# A nanobody against 5-carboxymethyl-2-hydroxymuconate isomerase

A glutamate projects from a helix of the target, 5-carboxymethyl-2-hydroxymuconate isomerase from Pseudomonadota, and the backbone of a nanobody loop gathers around it. Every structure and outcome here is a computed prediction, and none has been tested by experiment.

Target sequence: MPHLIIEYSGNLTDFDTSGALKALNQAVAASGQVADTLDIKARAVRQDTYFVGEPGEDQTRHGFVHVTLLLLAGRTPQAKLAISQSLMEVLQTLHYPPSLRVQFSVELRDMERETYGKAFRPASA

Starting nanobody: EVQLVESGGGLVEAGGSLRLSCVASGLTPRTAGMAWFRQVPGQEREFVSHIGLALGLTYYADSVKGRFTISRDNAKNAMYLQMNELKPDDTAVYYCAAKELYLGEITSPEGYDFWGQGTQVTVSS

Here is the predicted structure of the unmutated complex.
């Protein structure tokens, strides 16, 4: 039931969102913490309106990528830390405009098991 | 406490090879990555290479890409730097470093929490 969300500043021109999503999903799958890897659903959202730091900061020099991973509760802090560090490693390998100082962050959040709903509809021929 | 001990430095002719080793003790699940830095007297420490401990993804300074290879052996808690095609400009003290959590840039010495004592590499022309 993992949900992976990339939010990135719109000044990351030519950001390879498809490559980023694939690499991040592979890292989540490799963690061994997801029984069915088809449950990993990832998406990327460009932030067209954003601001970094205080009003005097030169906005042309700064970008960011923030990854949120939502997991059903119950994993240990150690397992979640290992996933977080894996996702951070992936973010370090991606290509970004060389004129930007890009900040990376990863946040894992537990989802409540008691209120989570999931189902599927089989594909029909 | 994390302790790092480098070895493998020495004198080598230009075009030659050396392999540096860093044996680590006291690593914890919070240890995110390890790196090599180098320093010539009177200069700032220069980033050489980084390896993430979760996925093993690697980074290299442009000046060493294609010539140096960072690797690790998890069973031995060891990190290696294979240095090929050595040049006189590679002469420096090489430091092993470890970082807890990915905070800040992996190429900055200030982002690393633990340091070895250094090993001298001297490349003669």
């Amino acid at each position: 039931m993992p949900h992976l969300i990339i939010e990135y500043s719109g000044n990351l021109t030519d950001f390879d969102t498809s490559g980023a999503l694939k690499a991040l999903n592979q890292a989540v799958a490799a963690s061994g913490q997801v029984a069915d890897t088809l449950d990993i659903k990832a998406r990327a959202v460009r932030q067209d309106t954003y601001f970094v730091g205080e009003p005097g900061e030169d906005q042309t020099r700064h970008g960011f990528v923030h990854v949120t991973l939502l997991l059903l509760a119950g994993r240990t802090p150690q397992a979640k830390l290992a996933i977080s560090q894996s996702l951070m490693e992936v973010l370090q390998t991606l290509h970004y405009p060389p004129s930007l100082r890009v900040q990376f962050s990863v946040e894992l959040r537990d989802m409540e098991r008691e209120t989570y709903g999931k189902a599927f509809r089989p594909a029909s021929a | 406490e994390v302790q790092l001990v480098e070895s493998g430095g020495g004198l080598v002719e230009a075009g030659g090879s050396l392999r540096l080793s860093c044996v680590a003790s006291g690593l914890t699940p919070r240890t995110a990555g390890m790196a090599w830095f180098r320093q010539v007297p009177g200069q700032e420490r220069e980033f050489v290479s980084h390896i993430g401990l979760a996925l093993g993804l690697t980074y290299y300074a442009d000046s060493v890409k294609g010539r140096f290879t960072i690797s690790r052996d998890n069973a031995k808690n060891a990190m290696y730097l294979q240095m090929n095609e050595l040049k006189p400009d590679d002469t420096a003290v090489y430091y092993c470093a470890a970082k807890e959590l990915y905070l800040g840039e992996i190429t900055s010495p200030e982002g690393y929490d633990f340091w070895g004592q250094g090993t001298q590499v001297t490349v003669s022309s």

Numbering runs sequentially along each chain and follows no antibody scheme. The glutamate is target E89, hydrogen-bonded to the binder's CDR2 backbone from L53 through L57. Binder CDR1 rests against target L81 and Q85, while CDR3 meets target Q85, M88, E89 and Q92. Each mutant is built on and compared with the incumbent, the best design so far.

## The CDR3 side of the helix

Any predicted binding penalty from Y102->H?

Yes, a penalty. Binder Y102, in CDR3, lies against target Q85, M88 and E89, whereas the histidine mutant cannot be placed reliably. A smaller, more polar ring probably covers this stretch of helix less well.

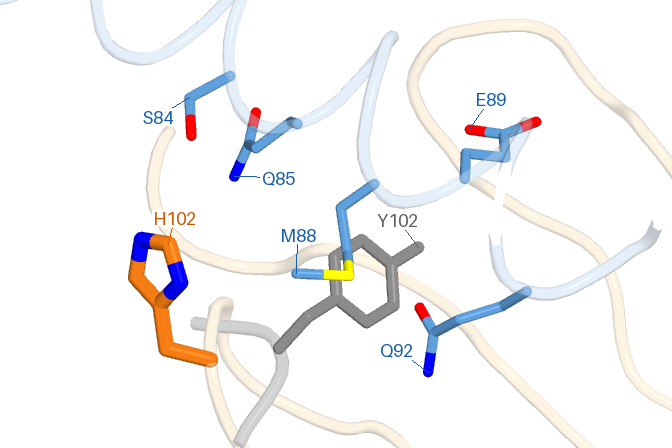
Binder swap Y102->H, with the old side chain gray, the new one orange, and target S84, Q85, M88, E89 and Q92 blue. The close-ups each come from a single predicted structure, whose polar contacts are dashed; the text counts only contacts that most of the models share.

True or false: compared with the incumbent, I106->L changes predicted binding very little.

True. Isoleucine and leucine at this CDR3 position both rest on target Q92. They share size and hydrophobicity, and moving the branch seems to matter little. The incumbent keeps I106.

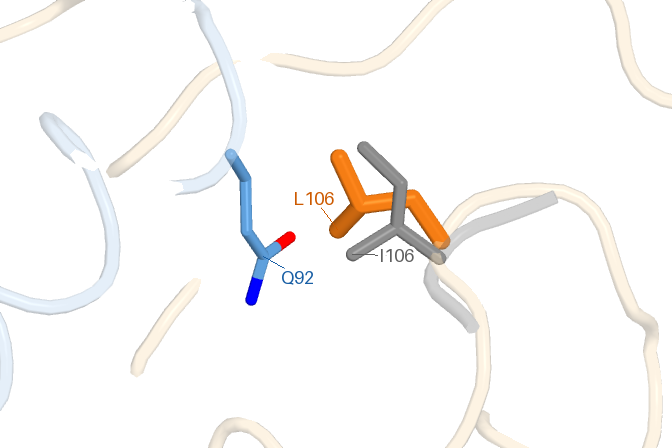
Binder swap I106->L beside target Q92.

Does G52->H/Y102->H make the modelled binder–target association less stable?

Yes, it is predicted to be far less stable. Binder G52, in CDR2, only grazes target E89, and Y102 covers the helix alongside; with both replaced, no dependable pose emerges. The loss exceeds that of Y102->H alone, suggesting that a side chain at position 52 crowds or reshapes the loop.

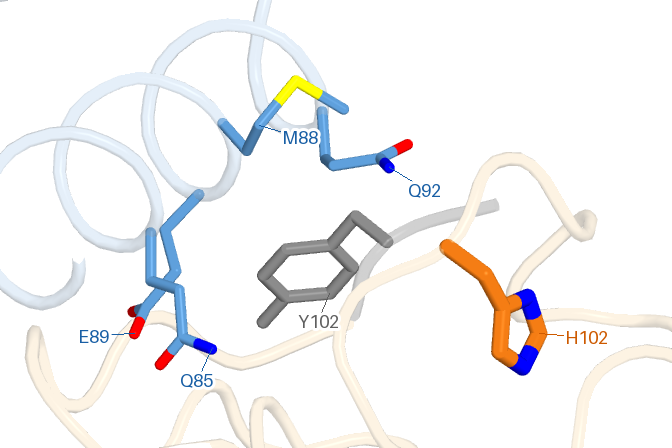
The Y102->H swap, with the mutant laid onto the earlier design's pose, near target Q85, M88, E89 and Q92.

Is a binding penalty expected from Y59->H/Y102->L?

Yes, a penalty is expected. Binder Y59, in CDR2, merely brushes target Q92, while Y102 spreads over target Q85, M88 and E89. The mutant's placement is uncertain. Losing the ring at 102 is a plausible cause, but the swaps cannot be judged separately.

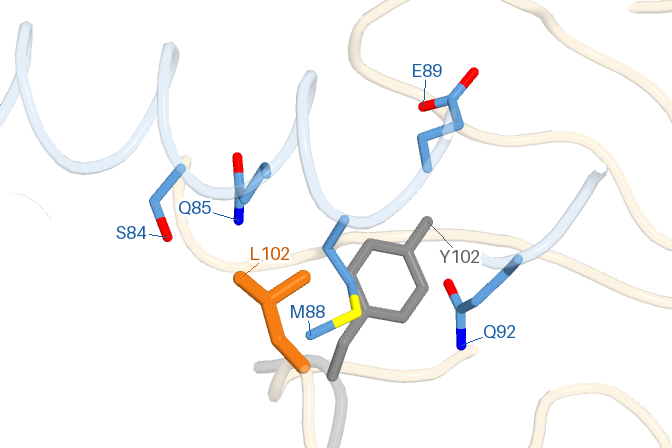
Binder swap Y102->L among target S84, Q85, M88, E89 and Q92.

## Around target E89

True or false: L57->T leaves computed binding close to the incumbent's.

False; computed binding deteriorates. Binder L57 bonds to target E89 through its backbone and nestles against E89, V90 and T93. The mutant has no trustworthy pose, but threonine, shorter and more polar, probably fills this partly nonpolar patch poorly.

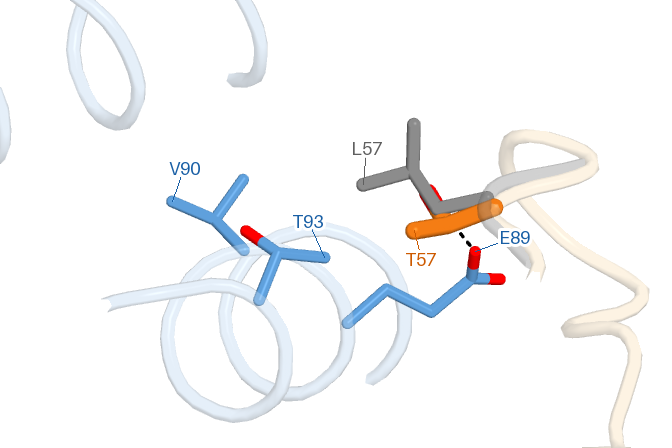
Binder swap L57->T beside target E89, V90 and T93.

Does Y102->N destabilize the predicted association?

Yes, the predicted association becomes less stable. Tyrosine's contacts with target Q85, M88 and E89 give way to an uncertain arrangement. Asparagine can form hydrogen bonds but offers little surface, so polarity alone seems a poor substitute for the ring.

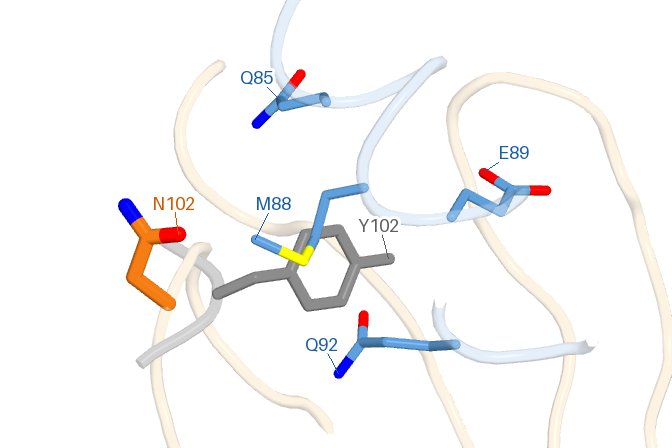
Binder swap Y102->N near target Q85, M88, E89 and Q92.

Any modelled binding penalty from G52->R/L57->F?

Yes, a large one. Binder G52 sits at the edge of target E89 and L57 fits against E89, V90 and T93; where their replacements would lie is unclear. Arginine might seem a natural partner for glutamate, but both swaps add bulk to the loop already holding it, and either could be responsible.

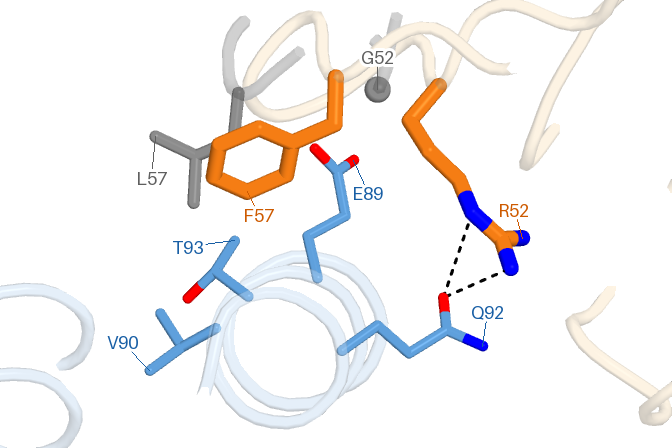
Binder swaps G52->R/L57->F with target E89, V90, Q92 and T93.

True or false: against the incumbent, A54->Y makes very little difference to predicted binding.

False; predicted binding improves, and this mutant replaces the starting design as incumbent. Like alanine, binder Y54 touches target Q85 and S86 and bonds to E89 through its backbone, but its ring presumably covers more of the helix.

Contacts also shift elsewhere. Binder L101 now meets target Q85, and binder Y102 gains a backbone hydrogen bond to Q85 and a hydrogen bond to E89. The backbone bonds from binder R30 to target Q85 and from binder L53 to target E89 disappear. Some of the benefit may therefore come from a better seating of CDR3.

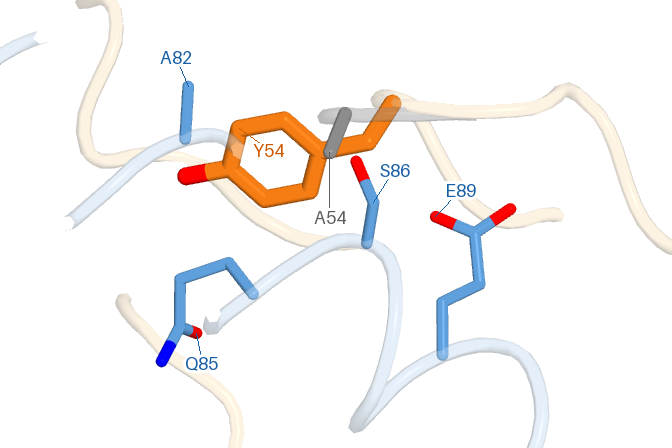
Binder swap A54->Y beside target A82, Q85, S86 and E89.

Does L55->F make the computed complex less stable?

Yes, computed stability falls sharply. Binder L55 tucks against target S86 and E89 and contributes a backbone bond to E89. The mutant finds no convincing pose. A broad, rigid ring may not fit where this helix runs beside the one carrying target A27.

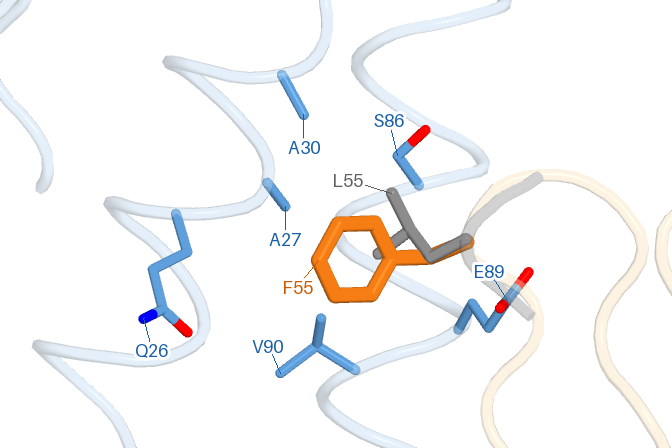
Binder swap L55->F among target Q26, A27, A30, S86, E89 and V90.

## The flanks of the site, from target L81 to T93

Any predicted cost to binding from I106->F?

None, and no bonus either. Phenylalanine leans on target Q92 as isoleucine does, and binder Y54 picks up a contact with target A82. Position 106 appears to accept extra bulk without rewarding it, so I106 stays.

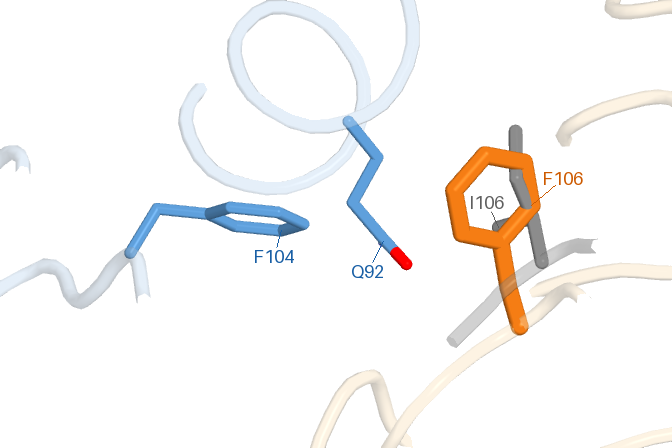
Binder swap I106->F near target Q92 and target F104.

True or false: L53->F hardly alters modelled binding relative to the incumbent.

False; modelled binding improves, and F53 is carried forward. Old and new residues alike only skim target E89, while neighbouring binder Y54 gains contact with target A82. The ring may help settle CDR2, but the same A82 contact accompanies I106->F without benefit, so the contacts leave this gain unexplained.

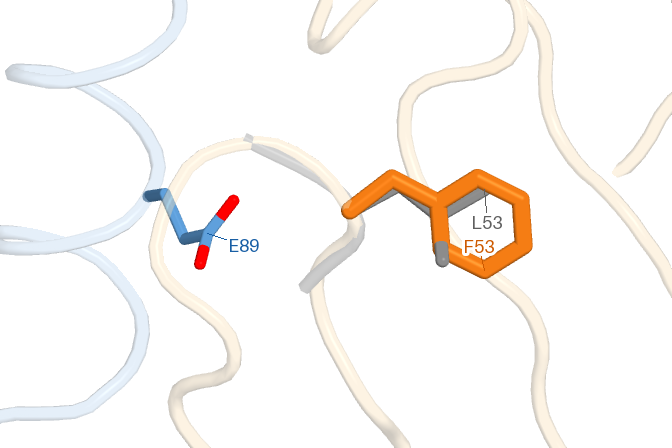
Binder swap L53->F beside target E89.

Is the association expected to be less stable with L57->S?

Yes, it is expected to be much less stable. Binder S57 keeps the backbone bond to target E89 and still touches E89 and T93, but no longer reaches V90. The incumbent's backbone bond from I106 to target Q92 is also lost. Together with the threonine result, this suggests that leucine's nonpolar reach toward V90 helps seat the binder.

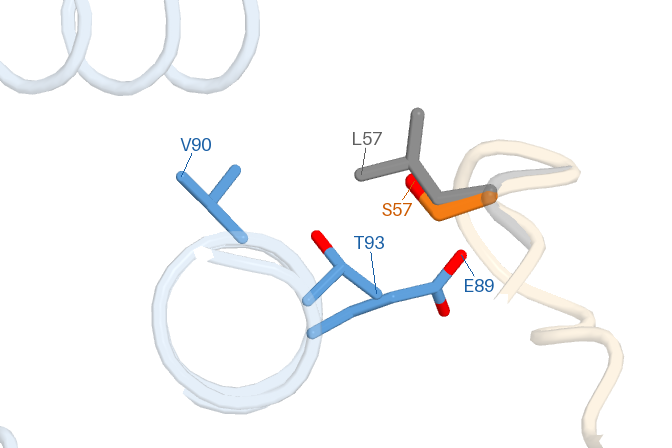
Binder swap L57->S with target E89, V90 and T93.

Any computed binding penalty from L101->I?

Yes, a penalty. In the incumbent, CDR3 residue L101 spans target L81 and Q85, whereas isoleucine meets only Q85. Branching closer to the backbone probably pulls its bulk away from the hydrophobic L81.

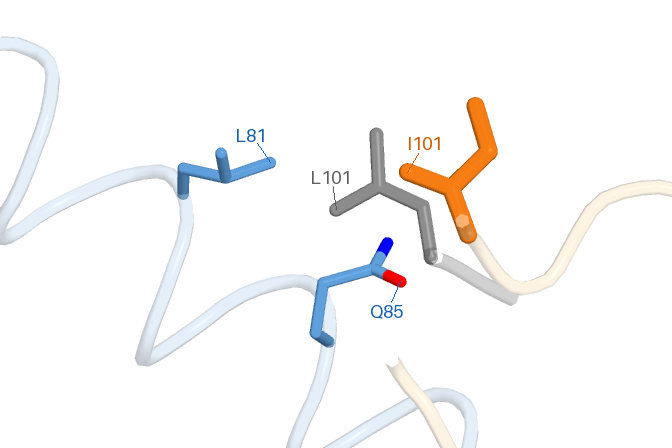
Binder swap L101->I beside target L81 and Q85.

True or false: compared with the incumbent, E105->S changes expected binding very little.

False; binding is expected to improve, and S105 joins the incumbent. Binder E105, in CDR3, has only glancing contact with target Q92 and target V102, and serine just brushes Q92. No new contact accounts for the gain. Removing a charged side chain that lacks a clear partner may lower the cost of shedding water at the rim.

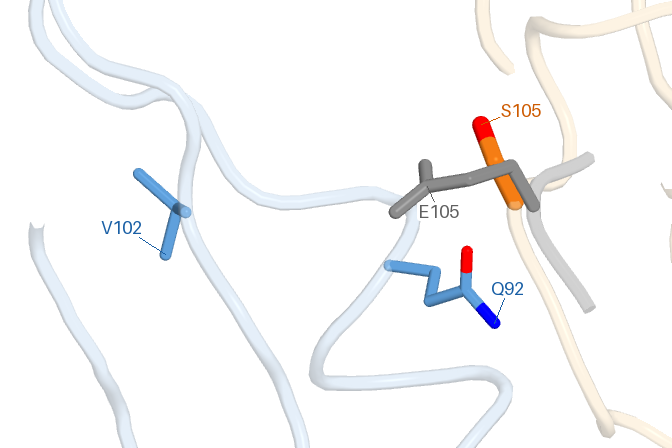
Binder swap E105->S near target Q92 and target V102.

## The helical face under CDR2 and CDR3

Does L55->M/K99->M make the predicted association less stable?

No, the predicted association becomes more stable, and both swaps are kept. Binder M55 retains leucine's contacts with target A27, S86 and E89, including the backbone bond, and extends to A30. A flexible, unbranched chain may slip between the helices where phenylalanine cannot. Binder position 99, in CDR3, has no lasting target contact as either residue, but it could affect the loop's shape, so neither swap earns the credit alone.

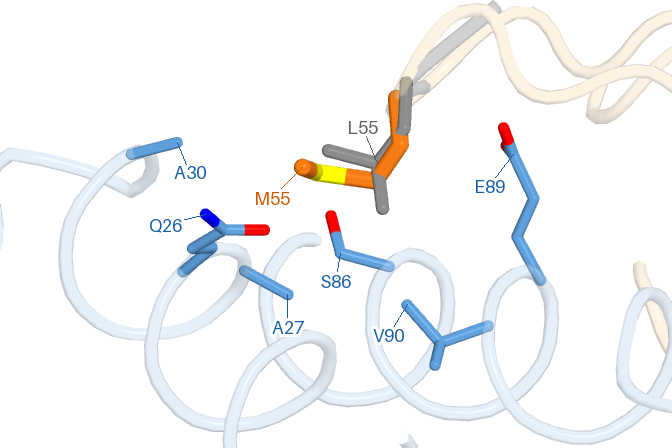
Binder swap L55->M among target Q26, A27, A30, S86, E89 and V90.

Does I106->V carry a modelled binding penalty?

Yes, it does. Both residues rest on target Q92 and bond to it through the backbone, so the contacts offer no explanation. Since leucine and phenylalanine are tolerated in earlier incumbents, valine may simply be too small.

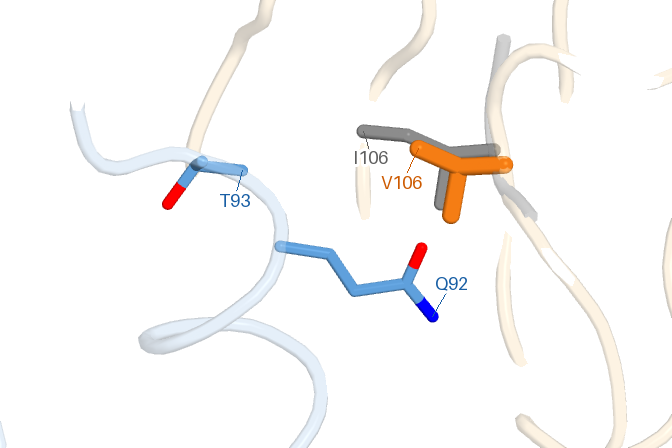
Binder swap I106->V beside target Q92 and T93.

True or false: Y102->W leaves predicted binding about where the incumbent has it.

False; predicted binding deteriorates greatly. Tryptophan still covers target Q85, M88 and E89, reaches Q92, and hydrogen-bonds to the backbone of Q85. However, tyrosine's hydrogen bond to E89 is gone. So are binder L101's contact with target Q85 and the backbone bond that binder F53 by now makes to E89. The larger ring seems to gain surface at the expense of its neighbours' fit.

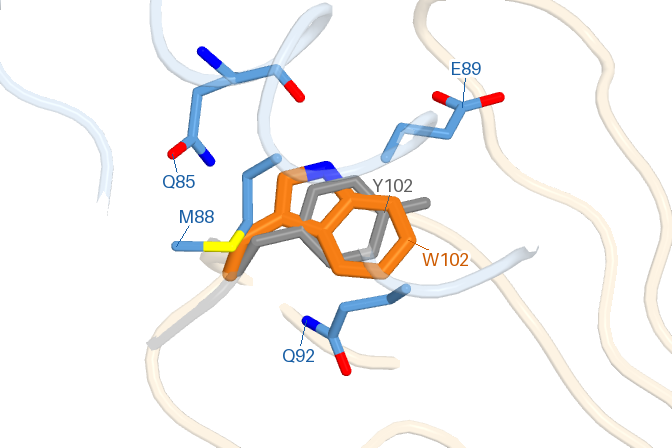
Binder swap Y102->W with target Q85, M88, E89 and Q92.

Does Y54->V lower the computed stability of the association?

Yes, computed stability drops. Binder V54 preserves the contacts with target Q85 and S86 and the backbone bond to E89, but falls short of A82. Binder F53 also loses its backbone bond to E89, and binder M55 loses touch with target A30. Tyrosine's reach may help position the whole loop, and the incumbent keeps it.

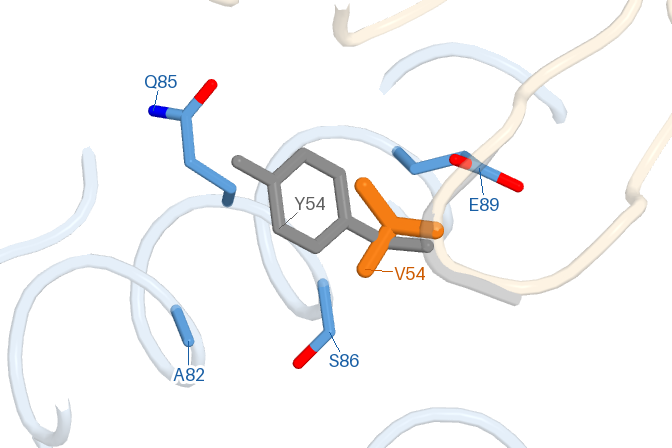
Binder swap Y54->V beside target A82, Q85, S86 and E89.

## The whole interface

The best design carries L53->F/A54->Y/L55->M/K99->M/E105->S and is predicted to bind far better than the starting nanobody.

Final sequence: EVQLVESGGGLVEAGGSLRLSCVASGLTPRTAGMAWFRQVPGQEREFVSHIGFYMGLTYYADSVKGRFTISRDNAKNAMYLQMNELKPDDTAVYYCAAMELYLGSITSPEGYDFWGQGTQVTVSS

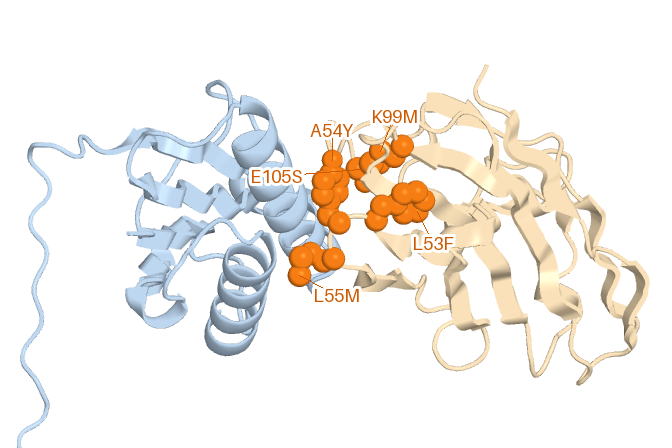
The final complex, with the target pale blue, the binder pale orange, and side chains that differ from the start as orange spheres.

The predictions favor a binder that holds target E89 with the backbone of CDR2 positions 53 to 57, while side chains fit the surrounding helical surface. That means tyrosine at 54 over target A82, Q85 and S86, and leucine at 57 against target V90 and T93. Flexible methionine at 55 reaches target A27 and A30, though its benefit is seen only together with binder M99. Phenylalanine at 53 is favored for less evident reasons.

In CDR3, the predictions favor tyrosine at 102, whose ring covers target Q85 and M88 and which also hydrogen-bonds to E89. They prefer leucine at 101, serine over glutamate at 105, and a hydrophobic residue at least as large as isoleucine at 106, where the backbone joins that of binder G104 in holding target Q92.

The choices they disfavor are short polar residues at binder position 57, phenylalanine at 55, valine at 54 or 106, isoleucine at 101, and every replacement tried for Y102. Bulky residues in place of binder G52 also look risky, although they are tested only alongside other swaps.